# Editing a minibinder against a bS18 alanine acetyltransferase

Our starting design was an 87-residue minibinder that laid its first helix across several strands of its target, the [ribosomal protein bS18]-alanine N-acetyltransferase from Lachnospiraceae. Nothing was measured at the bench; all structures and effects on binding were computed.

The target: MIIRGMKESDLMPLYALEEKCFCPSDRWSMADIRKAYDLEHFFVLVAEQEKKICGYCIVYAVMDSADIGKIAVAPEARGQGIAGELLEKLWEVCAERGIKDVILEVRASNDAARCLYTKYGFETISLRKDYYKEPLEHGLTMQKKLP

The starting design: GKFNFNYKGFDPEFRETMRLAFHLALKVGVKNDEILVIGYEGSEEEYVRVKFIKNGKEYEHIINVDEEVADISEEFKKFREFLKSLQ

In the middle of that helix, binder Leu20 nestled among target Tyr60, Val62 and Ile103, while binder Arg19 formed salt bridges with target Asp67 and Glu105. The second helix leaned on the target around Val62 and Met63, and aromatic residues in the binder's opening loop reached target Arg128 and Tyr131. Each candidate was compared with the working design, the best one up to that point.

## E13D

We began early in the first helix, where binder Glu13 rested against target Leu39 and Tyr60. With that side chain shortened to aspartate, the binder was predicted to bind about equally well, and the edit was not kept. Asp13 still touched Leu39 and traded Tyr60 for a salt bridge to target Lys35, while binder Leu20 lost some packing. Gain and loss may have cancelled.

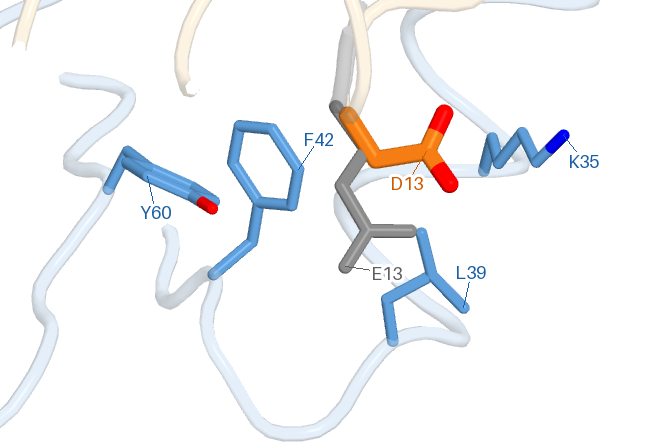
E13D, with the old side chain in gray, the new one in orange, and target Lys35, Leu39, Phe42 and Tyr60 in blue. In every panel, a dashed line is a polar contact in that particular model; the discussion ignores those that don't recur across predictions.

## L24D

Farther along the helix, binder Leu24 only grazed target Ser65. In simulations of the complex, the L24D variant was predicted to bind far less favorably than the working design. It had no reliable placement on the target. So faint a contact hardly explained that; perhaps aspartate, charged and poorly suited to helices, disturbed the binder's own fold.

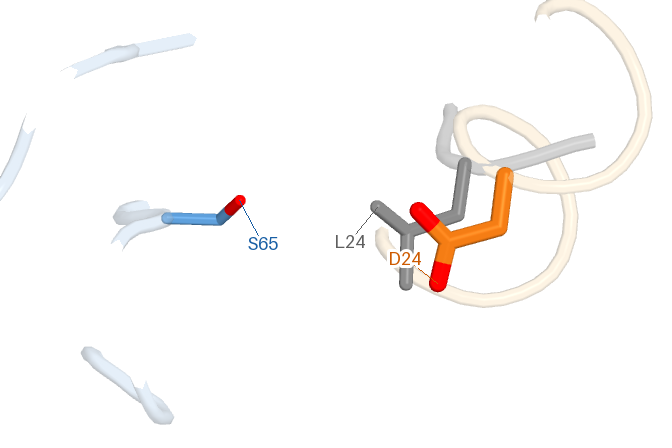
L24D laid onto the earlier design's pose, beside target Ser65.

## F22H

The next candidate put histidine in place of binder Phe22, a first-helix residue lying against target Arg128. Predicted affinity fell steeply, and the binding arrangement became uncertain. A phenyl ring offers arginine a broad, nonpolar face, which the smaller, more polar histidine may have failed to supply.

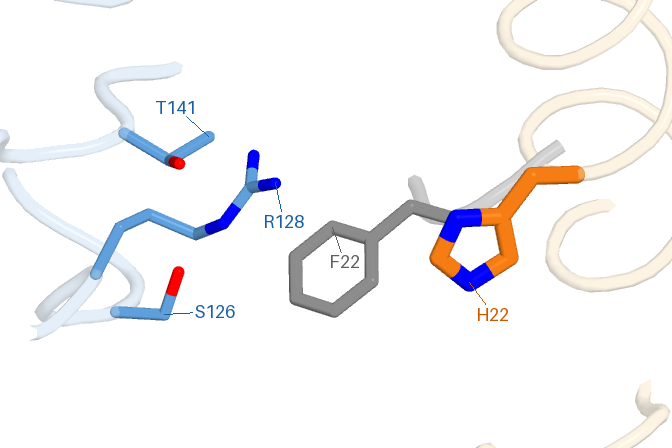
F22H with target Ser126, Arg128 and Thr141.

## E13Q

Back at binder Glu13, against target Leu39 and Tyr60, glutamine preserved the length and removed the charge. With this edit, the binder was expected to bind far worse. No dependable pose emerged, so there were no contacts to explain why this design suffered so much from so modest a change.

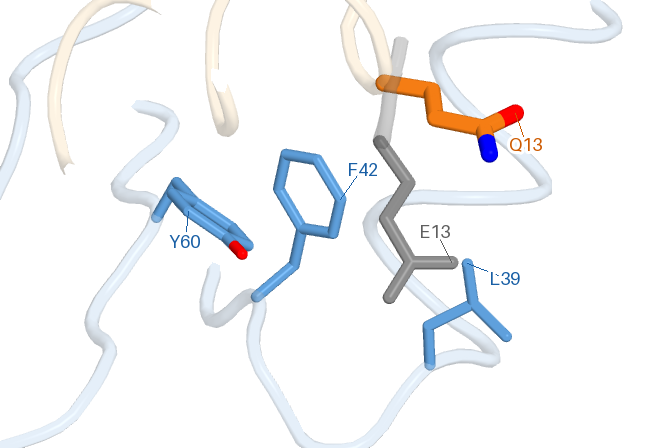
E13Q with target Leu39, Phe42 and Tyr60.

## H23E

Binder His23, in the first helix, hydrogen-bonded to target Asp101 and also touched Ile103 and Gln143. In simulations, the H23E variant was predicted to bind much less favorably than the working design. It found no convincing position, plausibly because the edit brought a negative charge up against an aspartate and a nonpolar isoleucine.

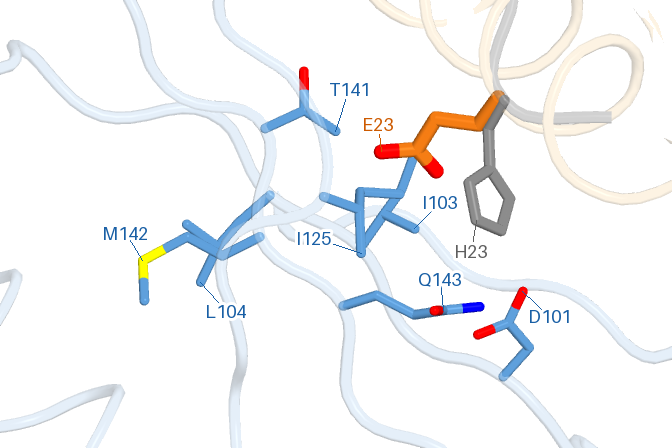
H23E laid onto the earlier design's pose, with target residues including Asp101, Ile103, Ile125 and Gln143.

## H23F

Another candidate turned the same histidine, beside target Asp101, Ile103 and Gln143, into phenylalanine. Predicted affinity rose sharply, and H23F entered the working design.

Phe23 gave up the hydrogen bond but kept those neighbours and added target Ile125. Binder Leu26 now reached Ile125 too, while binder Arg19 and Asn32 gained hydrogen bonds to target Tyr131 and Ser126, respectively. The likely lesson was that this patch, with its isoleucines, valued a large nonpolar ring above a polar link to Asp101.

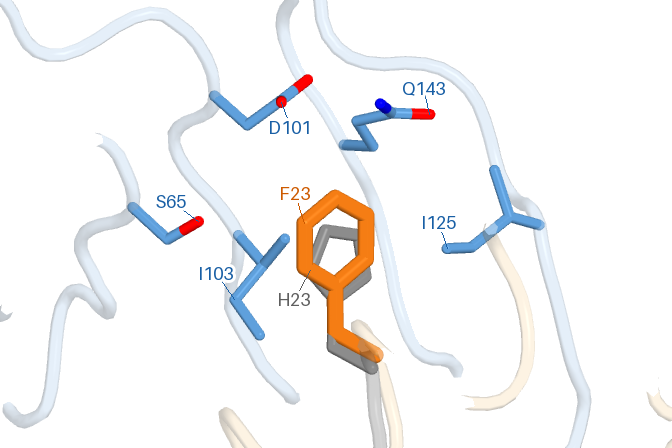
H23F among target Asp101, Ile103, Ile125 and Gln143.

## E16N

Binder Glu16, also in the first helix, lay against target Phe42 and Tyr60 and close to the like charge of Asp67. With asparagine there, the binder was predicted to bind about as well, so Glu16 stayed. Asn16 kept the aromatic contacts and hydrogen-bonded to Asp67, but binder Glu13 and Leu26 lost touch with target Tyr60 and Ile125, respectively. Those losses may have offset any relief from repulsion.

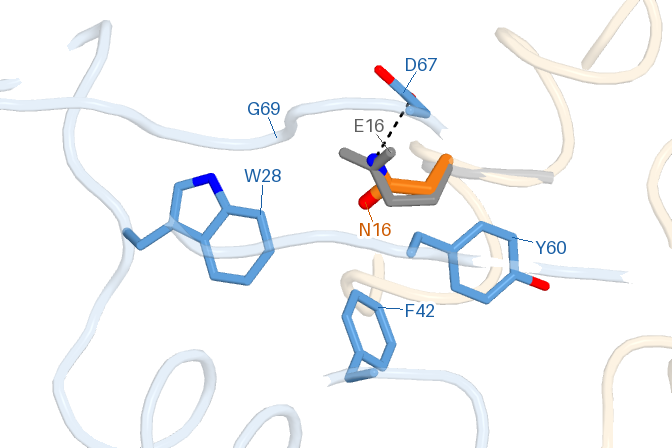
E16N with target Trp28, Phe42, Tyr60 and Asp67.

## F14L

Binder Phe14 sat in the first helix without any lasting contact with the target. In simulations, the F14L variant was predicted to bind more favorably, and the edit joined H23F in the working design. Leu14 made no steady contact either, so direct interactions did not explain the gain. A better fit within the binder was one possibility.

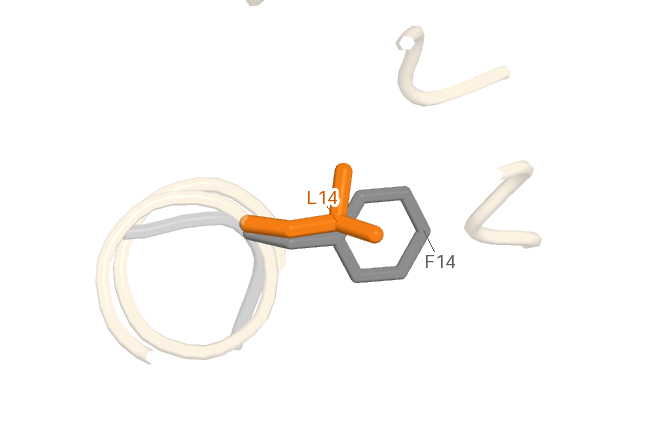
F14L, with no target residue close enough to be drawn.

## N32D

In a binder loop, Asn32 hydrogen-bonded to target Ser126 and the backbone of Leu127. It was changed to aspartate, and computed affinity fell. Asp32 held neither bond. Asparagine's amide can donate hydrogen bonds, whereas aspartate's carboxylate only accepts them, and that difference probably mattered along this target strand.

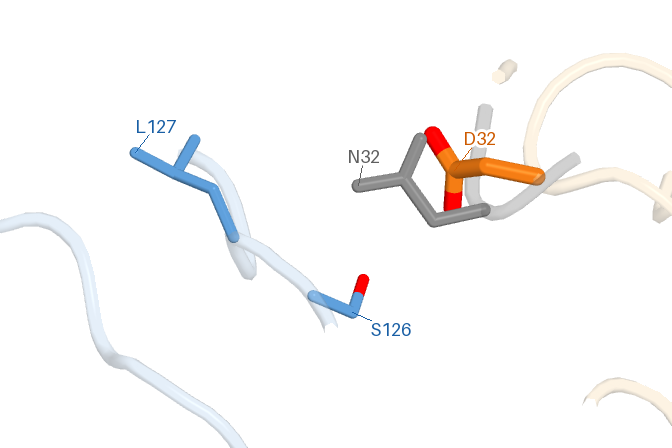
N32D beside target Ser126 and Leu127.

## F10L

Binder Phe10, in the loop before the first helix, had no persistent partner on the target. With leucine in its place, the binder was predicted to bind worse. Leu10 found no partner either, and binder Glu13 slipped off target Leu39. The ring may have helped position the helix, though the contacts left the cause open.

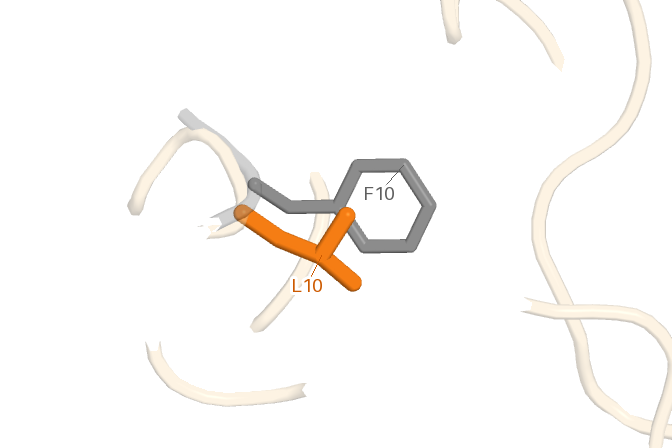
F10L, with no target residue near enough to appear.

## F22E

By now binder Phe22 rested on target Ser126 as well as Arg128. In simulations, the F22E variant was predicted to bind less favorably than the working design. Glu22 did form a salt bridge with Arg128, but the ring's packing was gone, and binder Leu20 lost contact with target Ala66 and Asp67. Together with the histidine result, this suggested that nonpolar surface served this position better than polarity, even with a matching charge.

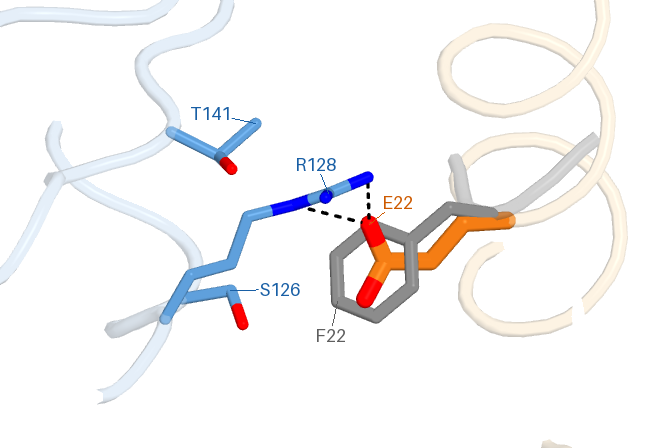
F22E with target Ser126, Arg128 and Thr141.

## E16N with Leu14 in place

E16N returned, now on a working design carrying F14L, with binder Glu16 still against target Phe42, Tyr60 and Asp67. This time predicted affinity fell. Asn16 touched both rings but made no hydrogen bond to Asp67, and binder Lys8, Pro12 and Glu13 each lost some packing. In neither setting did removing the apparent charge clash help, perhaps because the longer glutamate seated the helix better.

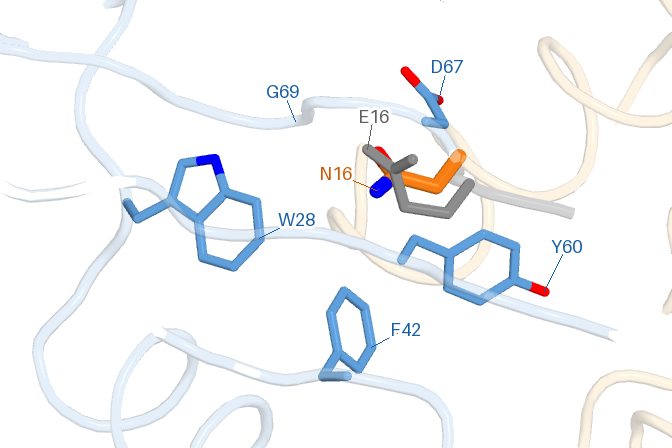
E16N near target Trp28, Phe42, Tyr60 and Asp67.

## F23L

Binder Phe23 spanned target Asp101, Ile103, Ile125 and Gln143. With leucine, still nonpolar but smaller, the binder was expected to bind far worse. Of those partners, Leu23 retained only Ile103 and Gln143, and binder Arg15 lost its salt bridge to target Asp32. New polar contacts from binder Lys27 did not compensate. The site apparently needed the ring's reach and shape as well as its hydrophobicity.

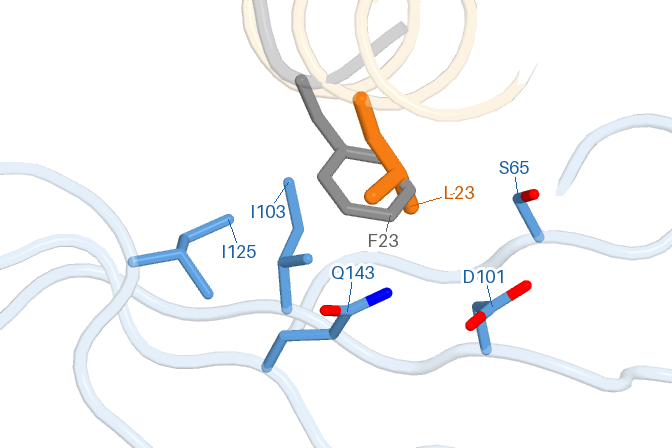
F23L among target Asp101, Ile103, Ile125 and Gln143.

## F23S

The next edit replaced that same ring, over the target's isoleucine patch, with a small, polar serine. In simulations, this variant was predicted to bind far less favorably than the working design. Ser23 touched only target Ile103, which supported the idea that the patch needed broad coverage.

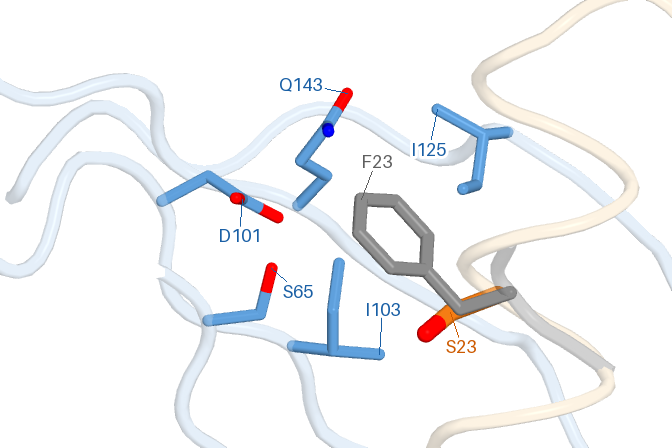
F23S with target Asp101, Ile103, Ile125 and Gln143.

## K77I

Over on the second helix, binder Lys77 leaned against target Met63. It was exchanged for isoleucine, and modelled affinity held roughly steady, leaving the working design unchanged. Ile77 kept the methionine contact, which presumably needed only a stretch of hydrocarbon. New hydrogen bonds elsewhere, including one from binder Ser73 to target His41, brought no clear benefit.

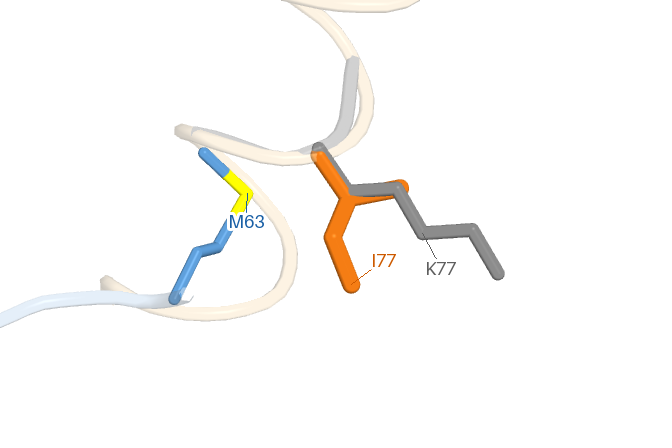
K77I beside target Met63.

## D11L

Just before the first helix, binder Asp11 lay against target Lys35 and formed a salt bridge with it. With leucine substituted, the binder was predicted to bind worse. Leu11 preserved the packing but could not pair with the charge. Binder Glu13 took up a bridge to Lys35 instead, seemingly an inadequate replacement, and lost its contact with target Tyr60.

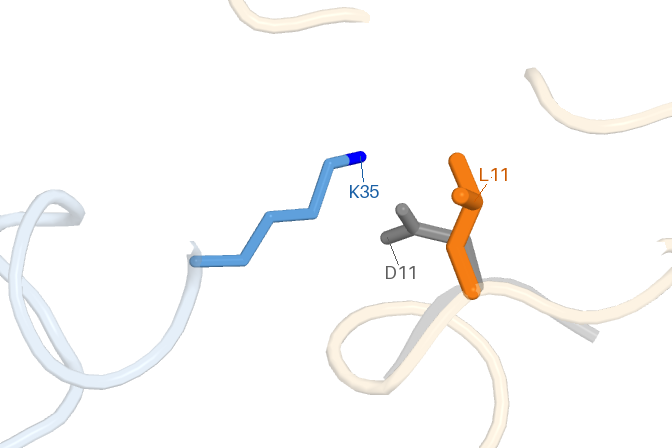
D11L beside target Lys35.

## T17F

Binder Thr17, in the first helix, hydrogen-bonded to target Tyr60. In simulations, the T17F variant was predicted to bind less favorably than the working design. Phe17 pressed against the tyrosine without that bond, and binder Glu16 shifted its contacts from target Asp67 to Trp28. Here a small polar partner seemed more useful than extra aromatic surface.

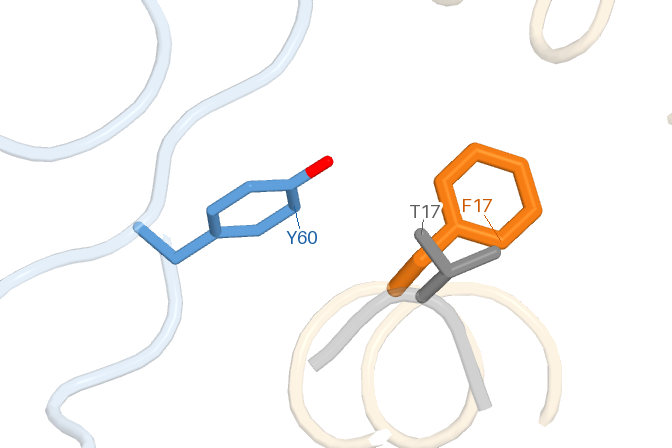
T17F beside target Tyr60.

## E13Q with Leu14 and Phe23 in place

Binder Glu13, still touching target Leu39 and Tyr60, was again changed to glutamine. Predicted affinity stayed about level, and the edit was not carried forward. Gln13 kept both contacts, so the charge appeared dispensable here. The same edit had been very costly in the starting design; perhaps the improved design could absorb a disturbance that the original could not.

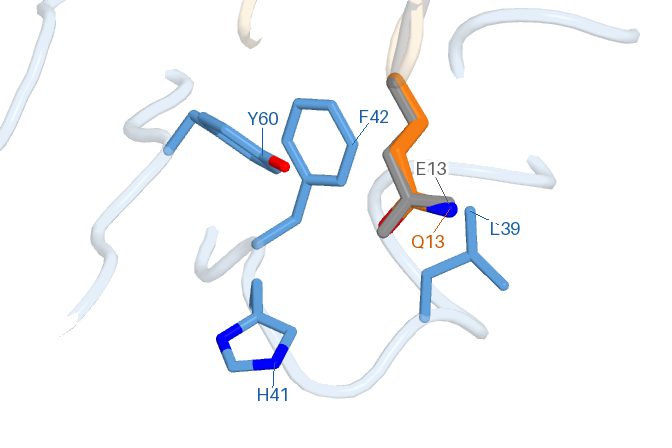
E13Q with target Leu39, His41, Phe42 and Tyr60.

## R19Y

Binder Arg19 reached from the first helix to target Asp67 and Glu105, forming a salt bridge with the former. With tyrosine there, the binder was expected to bind far worse. It could no longer be placed with confidence, probably because a rigid, neutral ring was a poor substitute for a flexible positive side chain between acidic residues.

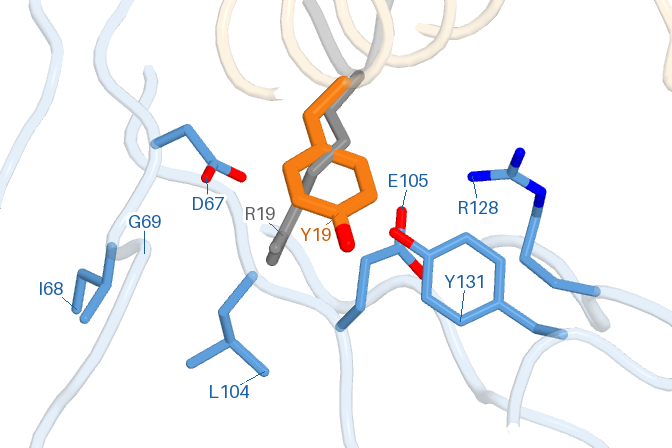
R19Y laid onto the earlier design's pose, with target residues including Asp67, Glu105, Arg128 and Tyr131.

## F14L+H23F

The best design overall carried F14L+H23F. It was predicted to bind far better than the starting design, with a confidently modelled interface.

Its sequence: GKFNFNYKGFDPELRETMRLAFFLALKVGVKNDEILVIGYEGSEEEYVRVKFIKNGKEYEHIINVDEEVADISEEFKKFREFLKSLQ

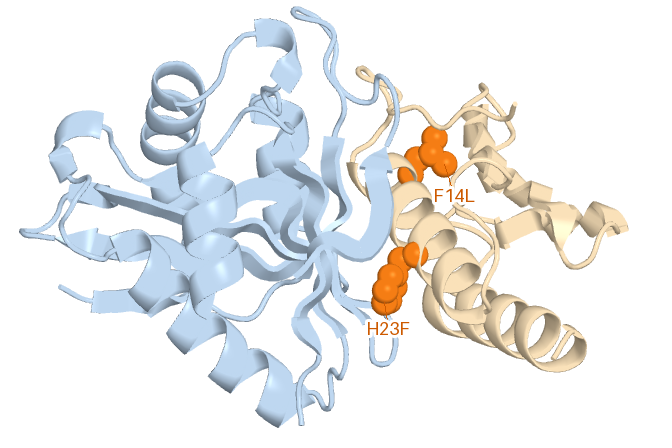
The whole final complex, with the target in pale blue, the binder in pale orange, and the side chains changed by F14L+H23F as orange spheres.

So what did this target want? The predictions favored a first helix with phenylalanine at binder position 23, covering target Ile103 and Ile125, another at 22 against target Arg128, and arginine at 19 facing target Asp67 and Glu105. Binder Leu20 sat centrally, though it was never varied. Around this core they favored specific polar partners: aspartate at 11 for target Lys35, threonine at 17 for target Tyr60, and asparagine at 32 for target Ser126 and Leu127.

Positions with little or no target contact counted too, with binder Phe10, Leu14 and Leu24 preferred over the alternatives tried. Position 77 accepted lysine or isoleucine, while tolerance at 13 and 16 depended on the rest of the design, making glutamate a safe choice at both. Above all, the predictions argued against a smaller or acidic side chain at 23, a polar one at 22, aspartate at 24, and trading the binder's charge pairs or hydrogen bond at 11, 17 and 19 for neutral bulk.